Side-chain changes in a nanobody against Immunity protein 50

The target is Immunity protein 50 from Pseudomonadota, possibly a single domain of it: MKLAKNYLSGSKFISDLYGEDLSFDGVNLQEVSFGWNGPIAKLRFSMKDFPLVPPRKWEGLNAVQVELSAFPLSEVVLPKFGSGNKCDLTIEFFVEDSCFTVKISGDSEASFKALTVNVDKVSAYLRE

The starting nanobody, numbered sequentially rather than by an antibody scheme: EVQLVESGGGLVQAGGSLRLSCVASGITINNLALAWYRQPPGNERDWVATIAGDKEMFADSVKGRFTVSRDNAKNTLYLQMNSLEPEDTATYYCWDYINKIWGQGTLVTVSS

Predicted starting complex, target first:
């Protein structure tokens, strides 16, 4: 799936960790929220894979969590919500519209547009 | 080191106009997503408008009355407020979405 990483604000750290193979396919969605004051979407998910060469501060950890936000929103659609959380997250930037389209597909399905998408936080934890 | 400083607030009668300025320092605003929020007395901070790249979005309550623009040479974001109503009375803040930096705010009072 497409990932517009060259346009994604705040993405340098995670792009450096995963390289050109950076992808949000097969992530585990933990939270998707929509707030009126922006309007804003926030996504929190765990990466499919741990990076091959992690930072020293992540020694002993085995999972990566990412928080994204998209703001301001338009055209929010939520066709499918269920108990499963394995999804592909696609973030495309359309130069003609100067706008991002964010699409979630898999166990859940959602889409929305935003003027900006930002990687707010990348953290590691220990998954048992 | 990143600072946003708002100015241009004041007292204006209903139907009037004001232009607010937000001068940025420590960053260049050219490619940032910048927003205006407002906090009416005794209320929470509400989104007003965002500019990112060539695109703008506005809260429904201000569409058609407010415009947002930037001047890259002066590193300044503007909010032009027309047809002001008493409900527009608030402290207005500019917001840098990427760096999570607020300005200090400028008070706009719209009298009947």
């Amino acid at each position: 799936m497409k990932l517009a990483k060259n346009y994604l604000s705040g993405s340098k750290f995670i792009s450096d960790l995963y390289g050109e193979d950076l992808s949000f396919d097969g992530v585990n969605l933990q939270e998707v929220s929509f707030g009126w004051n922006g309007p804003i979407a926030k996504l929190r998910f765990s990466m499919k894979d741990f990076p091959l060469v992690p930072p020293r501060k992540w020694e002993g950890l085995n999972a990566v969590q990412v928080e994204l936000s998209a703001f301001p929103l338009s055209e929010v659609v939520l066709p499918k919500f269920g108990s499963g959380n394995k999804c592909d997250l696609t973030i495309e930037f359309f130069v003609e519209d100067s706008c991002f389209t964010v699409k979630i597909s898999g166990d859940s399905e959602a889409s929305f547009k935003a003027l900006t998408v930002n990687v707010d936080k990348v953290s590691a934890y220990l998954r048992e | 080191e990143v600072q946003l400083v708002e100015s241009g607030g004041g007292l204006v009668q209903a139907g009037g106009s004001l232009r607010l300025s937000c001068v940025a320092s420590g960053i260049t605003i050219n490619n940032l997503a910048l927003a205006w929020y407002r906090q009416p007395p005794g209320n929470e901070r509400d989104w007003v408008a965002t500019i990112a790249g060539d695109k703008e979005m506005f809260a429904d309550s201000v569409k058609g009355r407010f415009t947002v623009s930037r001047d890259n040479a002066k590193n300044t974001l503007y909010l032009q407020m027309n047809s002001l109503e008493p409900e527009d009375t608030a402290t207005y803040y500019c917001w840098d979405y990427i760096n999570k930096i607020w300005g200090q705010g400028t008070l706009v009072t719209v009298s009947s």

All structures and binding outcomes here are computed predictions, not lab measurements.

1. The Tyr97→Met variant is predicted to leave the binder far less able to bind the target. In CDR3, Tyr97 hydrogen-bonds to the backbone and side chain of target Ser69 and lies against target Phe71, Thr116 and Asn118. Methionine offers neither a ring nor a hydroxyl, and the complex can no longer be placed reliably. The starting design remains the parent sequence.

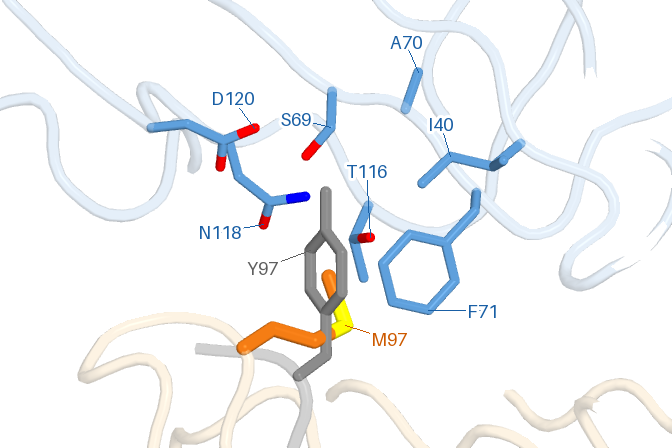
Tyr97→Met near target Ser69, Phe71 and Asn118, with the old side chain gray, the new one orange and target residues blue. Only one of the repeated predictions is pictured each time, with dashes for its possible hydrogen bonds; the discussion ignores those that don't recur across predictions.

2. The binder is altered by Thr50→Gly + Lys55→Arg, and its modelled grip loosens. Both sit in CDR2. Thr50 rests against target Phe71 and Pro72, whereas glycine only grazes Pro72 and Leu115. Arg55 reaches target Phe93 and trades lysine's hydrogen bond to the target Asp97 backbone for one to Leu115. Lost cover over Phe71 may be the cost, but the changes are not tested separately. Neither is kept.

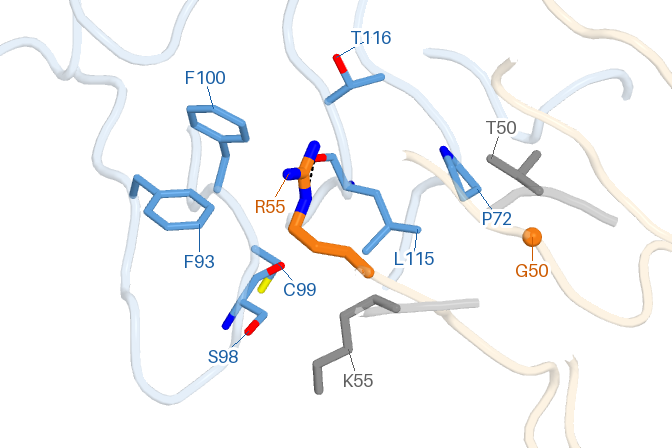
Thr50→Gly + Lys55→Arg with target Pro72, Phe93, Ser98 and Leu115.

3. The predicted effect of Gly53→Arg + Tyr97→Arg is much stronger binding. Gly53 in CDR2 has no lasting contact, but arginine there lies against target Phe93 and hydrogen-bonds to the Ser98 side chain and the backbones of Ser98 and Leu115. Arg97 keeps tyrosine's bonds to target Ser69 and adds one to Thr116. Arginine's long stem and hydrogen-donating tip plausibly suit both sites, although the credit cannot be divided. This becomes the parent sequence.

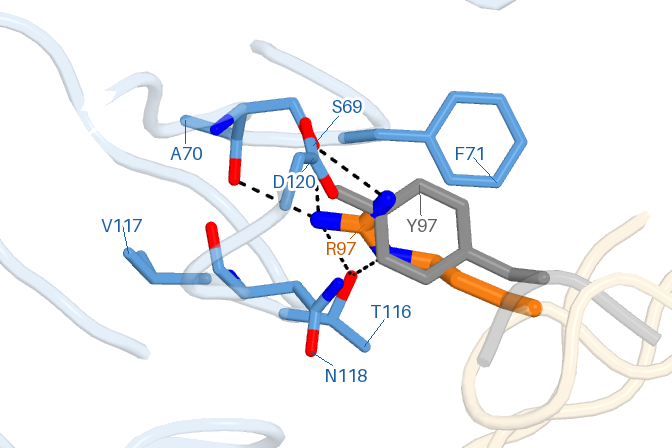
Tyr97→Arg with target Ser69, Phe71, Thr116 and Asn118.

4. The Ala33→Leu + Arg97→Trp variant is expected to bind less well. Leu33 in CDR1 reaches target Phe71 and Thr116, where alanine only brushes Thr116. Trp97 touches target Ile40 and Phe71 but makes none of arginine's hydrogen bonds. Binder Tyr37, Trp47 and Thr50 all lose Phe71, so the added bulk may displace existing packing. The pair is dropped.

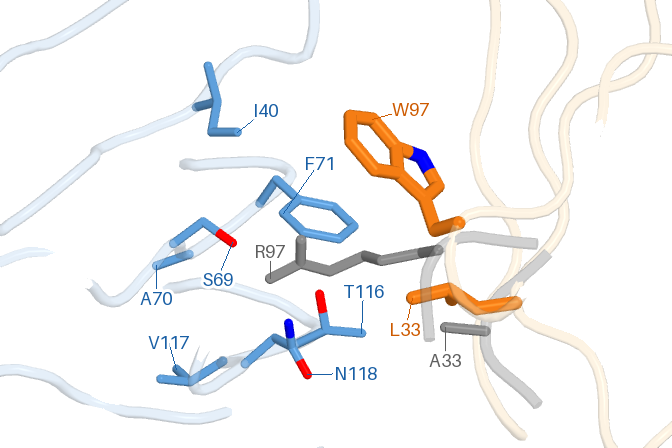
Ala33→Leu + Arg97→Trp with target Ile40, Ser69, Phe71 and Thr116.

5. With Ala52→Phe + Arg97→His, the binder's predicted hold weakens. Phe52 in CDR2 adds target Thr116 to alanine's contact with Leu115. The shorter His97 keeps Phe71 and a bond to the Ser69 side chain, but loses the Ser69 backbone and Thr116. Binder Arg53 also lets go of target Phe93 and the Ser98 backbone, perhaps nudged by the new ring next door. The parent sequence stays.

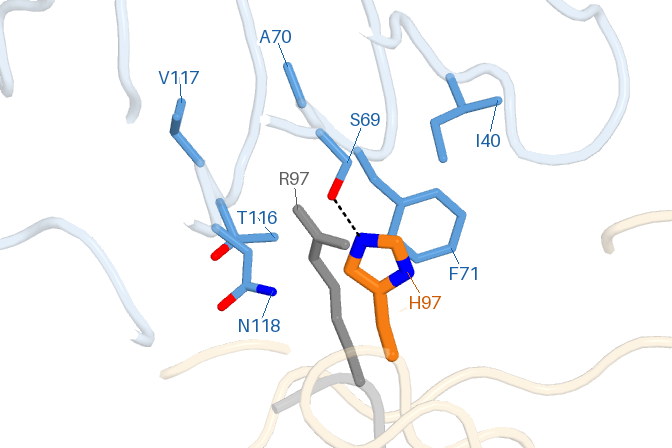
Arg97→His with target Ser69, Phe71 and Thr116.

6. Ala52→Ile is expected to make binding much weaker. Isoleucine touches target Leu115 and Thr116, but binder Thr50 loses Leu115 and Arg97 no longer leans on Thr116. Since this is a lone change, I read position 52 as a tight spot where a branched side chain pushes its neighbors off the target. Alanine stays.

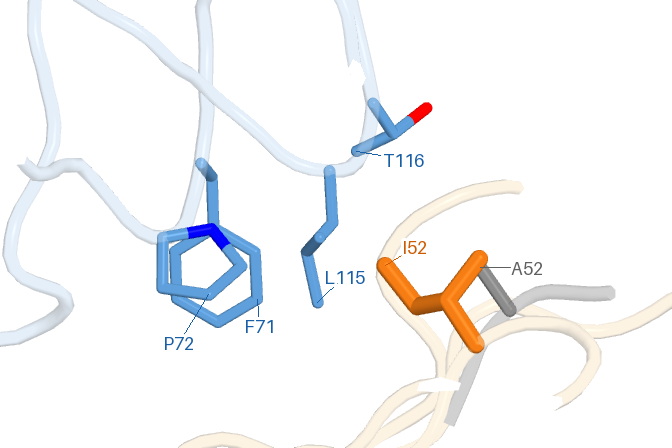
Ala52→Ile with target Phe71, Pro72, Leu115 and Thr116.

7. The Arg97→Gln variant is predicted to bind the target better. Glutamine gives up the hydrogen bonds to target Ser69 and Thr116 and sits against Ile40 and Phe71. Binder Ile98 gains Phe71, Ala33 regains Thr116 and framework Trp47 recovers a bond to the target Gly38 backbone, while Tyr37, Trp47 and Thr50 lose Phe71. These mixed contacts do not clearly explain the gain. Gln97 enters the parent sequence.

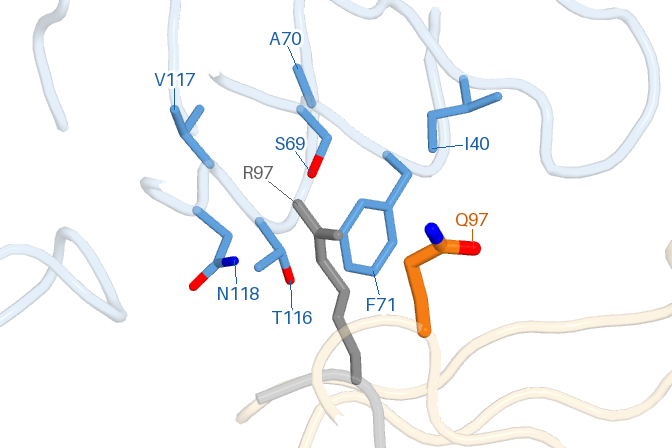
Arg97→Gln with target Ile40, Ser69, Phe71 and Thr116.

8. Introducing Glu56→Phe + Gln97→Ser loosens the computed grip. Position 56 in CDR2 only skims target Leu115 with either side chain. The short Ser97 keeps target Phe71 but misses Ile40, and binder Ile98 loses both Phe71 and Asn118. Binder Lys100 gains a salt bridge to target Asp120, apparently too little to compensate. Neither change is carried forward.

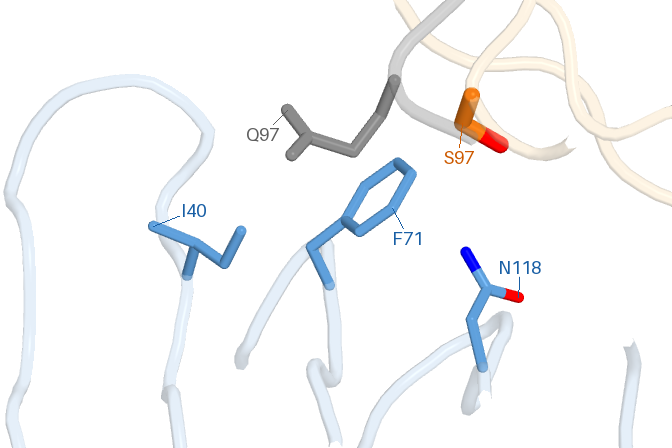
Gln97→Ser with target Ile40, Phe71 and Asn118.

9. The expected effect of Ile98→Asp is weaker binding. Ile98 in CDR3 covers target Phe71 and Asn118, while aspartate makes only a glancing contact with Ser9. Binder Gln97 gains a bond to target Thr116 but loses Ile40. In this setting, nonpolar packing seems to be traded for a charge with no good partner. The parent sequence keeps isoleucine.

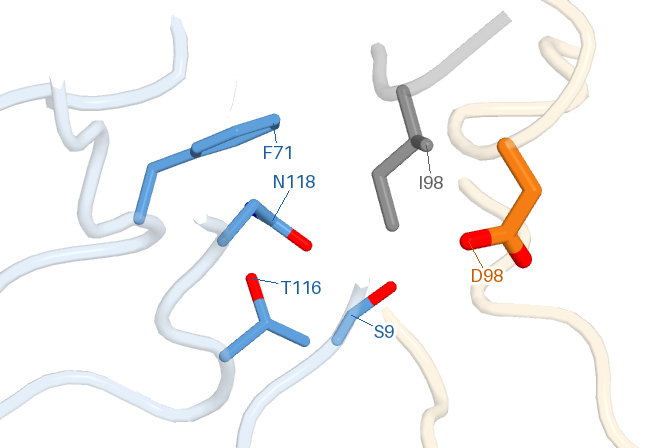
Ile98→Asp with target Ser9, Phe71 and Asn118.

10. The Gln97→Glu + Ile98→Val variant is predicted to bind about as well as the parent sequence. Glutamate, nearly glutamine's shape, meets the same target Ile40 and Phe71. The smaller valine keeps Asn118 but falls short of Phe71. Similar shapes seem to be tolerated, even with an added charge, but the pair is not adopted.

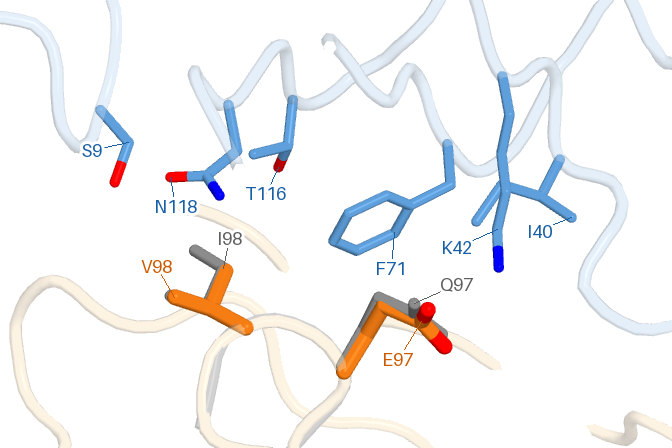
Gln97→Glu + Ile98→Val with target Ile40, Lys42, Phe71 and Asn118.

11. After Ala52→Leu + Lys55→Ile, the binder's modelled grip is far looser. Both original residues touch target Leu115, and with the replacements no dependable binding arrangement emerges. Crowding at 52 would agree with variants 5 and 6, though losing the flexible, polar lysine may contribute. Both changes are discarded.

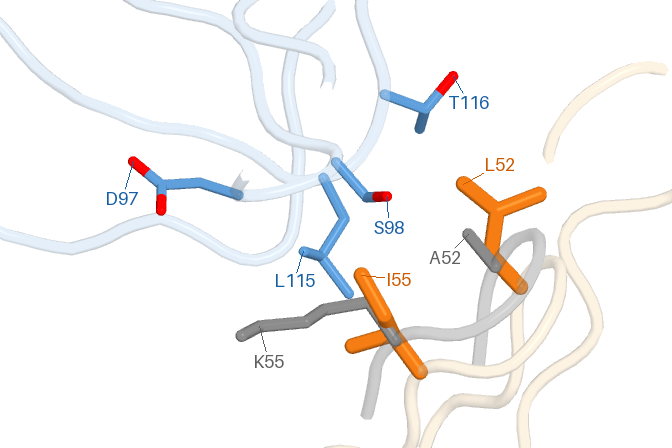
Ala52→Leu + Lys55→Ile with target Asp97, Ser98, Leu115 and Thr116.

12. Ile98→Arg is predicted to weaken binding. Like aspartate, arginine abandons target Phe71 and Asn118 and hardly reaches Ser9, and binder Gln97 again loses target Ile40. With opposite charges faring alike beside Gln97, lost packing is a likelier cause than the sign of the charge. The parent sequence is unchanged.

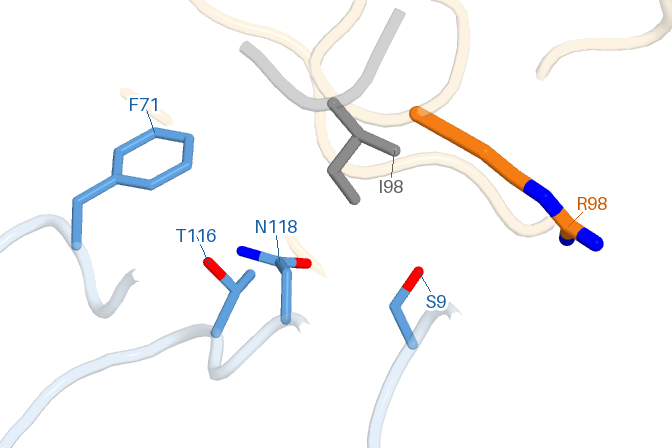
Ile98→Arg with target Ser9, Phe71 and Asn118.

13. The Ala33→Ser + Arg53→Val variant is expected to be less able to bind. Ser33 keeps alanine's contact with target Thr116 and adds a hydrogen bond. Valine, short and nonpolar, keeps none of Arg53's contacts with target Phe93, Ser98 and Leu115. That loss probably dominates, though it is not isolated. The pair is set aside.

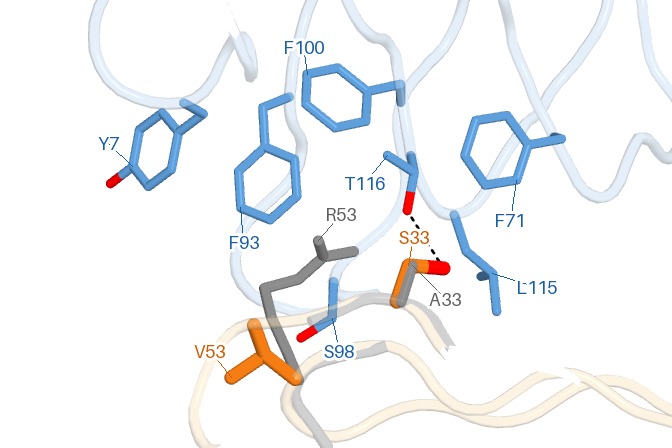
Ala33→Ser + Arg53→Val with target Phe93, Ser98, Leu115 and Thr116.

14. Changing the binder by Lys55→Asn leaves its predicted grip about the same. Asparagine still touches target Leu115 and adds a bond to the target Asp97 backbone, while binder Asp54 loses its bond to target Ser98. The exchange looks even, and suggests that a positive charge is optional here. Lys55 stays.

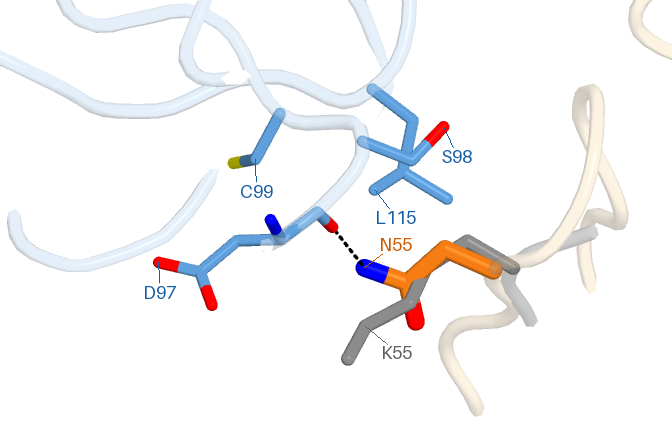
Lys55→Asn with target Asp97, Ser98 and Leu115.

15. The computed effect of Gln97→Arg + Ile98→Asp is stronger binding. Arg97 restores the hydrogen bonds to target Ser69 and Thr116 and lies along Phe71 and Asn118. Asp98 gives up isoleucine's packing but now hydrogen-bonds to target Ser9 and Asn118, and binder Tyr37, Trp47 and Thr50 return to Phe71. Each change alone is predicted to be unfavorable, as variants 7 and 9 show, so they appear to cooperate. Arginine may position the aspartate and offset its charge. This becomes the parent sequence.

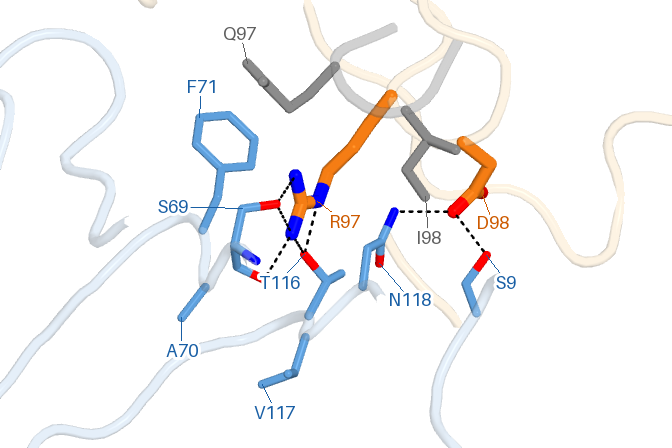
Gln97→Arg + Ile98→Asp with target Ser9, Ser69, Phe71, Thr116 and Asn118.

16. The Ala33→Leu + Arg97→Ser variant is predicted to bind far less well. Ser97 loses all of arginine's hydrogen bonds and scarcely meets target Phe71. Leu33 reaches Phe71 and Thr116, but binder Tyr37, Trp47 and Thr50 lose Phe71, as in variant 4. Removing Asp98's apparent partner may add to the damage. Neither change is kept.

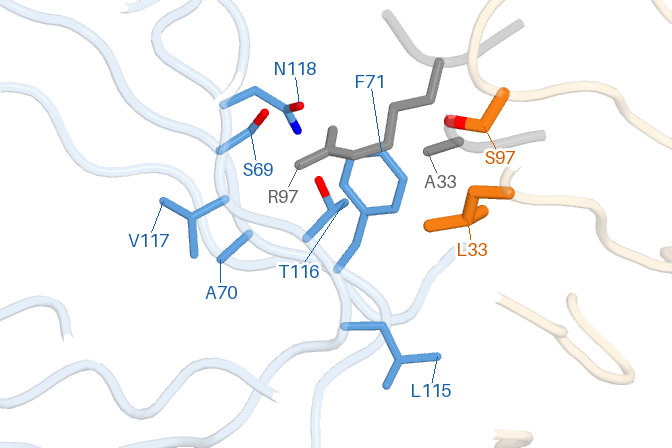
Ala33→Leu + Arg97→Ser with target Ser69, Phe71, Thr116 and Asn118.

The best design overall is variant 15, which carries Gly53→Arg + Tyr97→Arg + Ile98→Asp and is predicted, with a confidently modelled interface, to bind far better than the start: EVQLVESGGGLVQAGGSLRLSCVASGITINNLALAWYRQPPGNERDWVATIARDKEMFADSVKGRFTVSRDNAKNTLYLQMNSLEPEDTATYYCWDRDNKIWGQGTLVTVSS

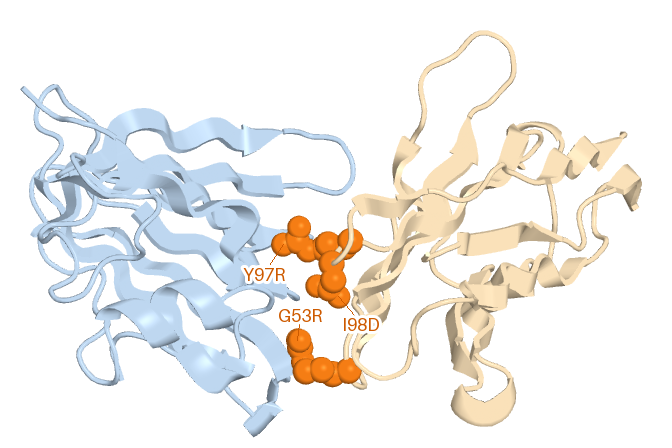
The whole final complex, target pale blue and binder pale orange, with side chains that differ from the start as orange spheres.

The predictions favor a binder that covers the target's nonpolar residues and hydrogen-bonds around them. Binder Tyr37, Trp47, Thr50 and Trp95 surround target Phe71, while Thr50, Ala52, Lys55 and Met57 cover Leu115. Framework Arg45 and Trp47 make backbone bonds to target Asn37, and Lys100 pairs with target Asp120.

Binder position 53 appears to want a long hydrogen donor, with arginine reaching target Phe93, Ser98 and Leu115. Position 52 should stay small, and 55 accepts polar lysine or asparagine. Positions 97 and 98 are best chosen together: Gln97 does well beside nonpolar Ile98, but Arg97 with Asp98 does better, bonding to target Ser9, Ser69, Thr116 and Asn118.

The predictions argue against bulk at 52, methionine at 97 and a charged residue at 98 beside Gln97. Leucine at 33, glycine at 50, valine at 53, and serine, histidine or tryptophan at 97 also look unfavorable, though each is seen only alongside another change.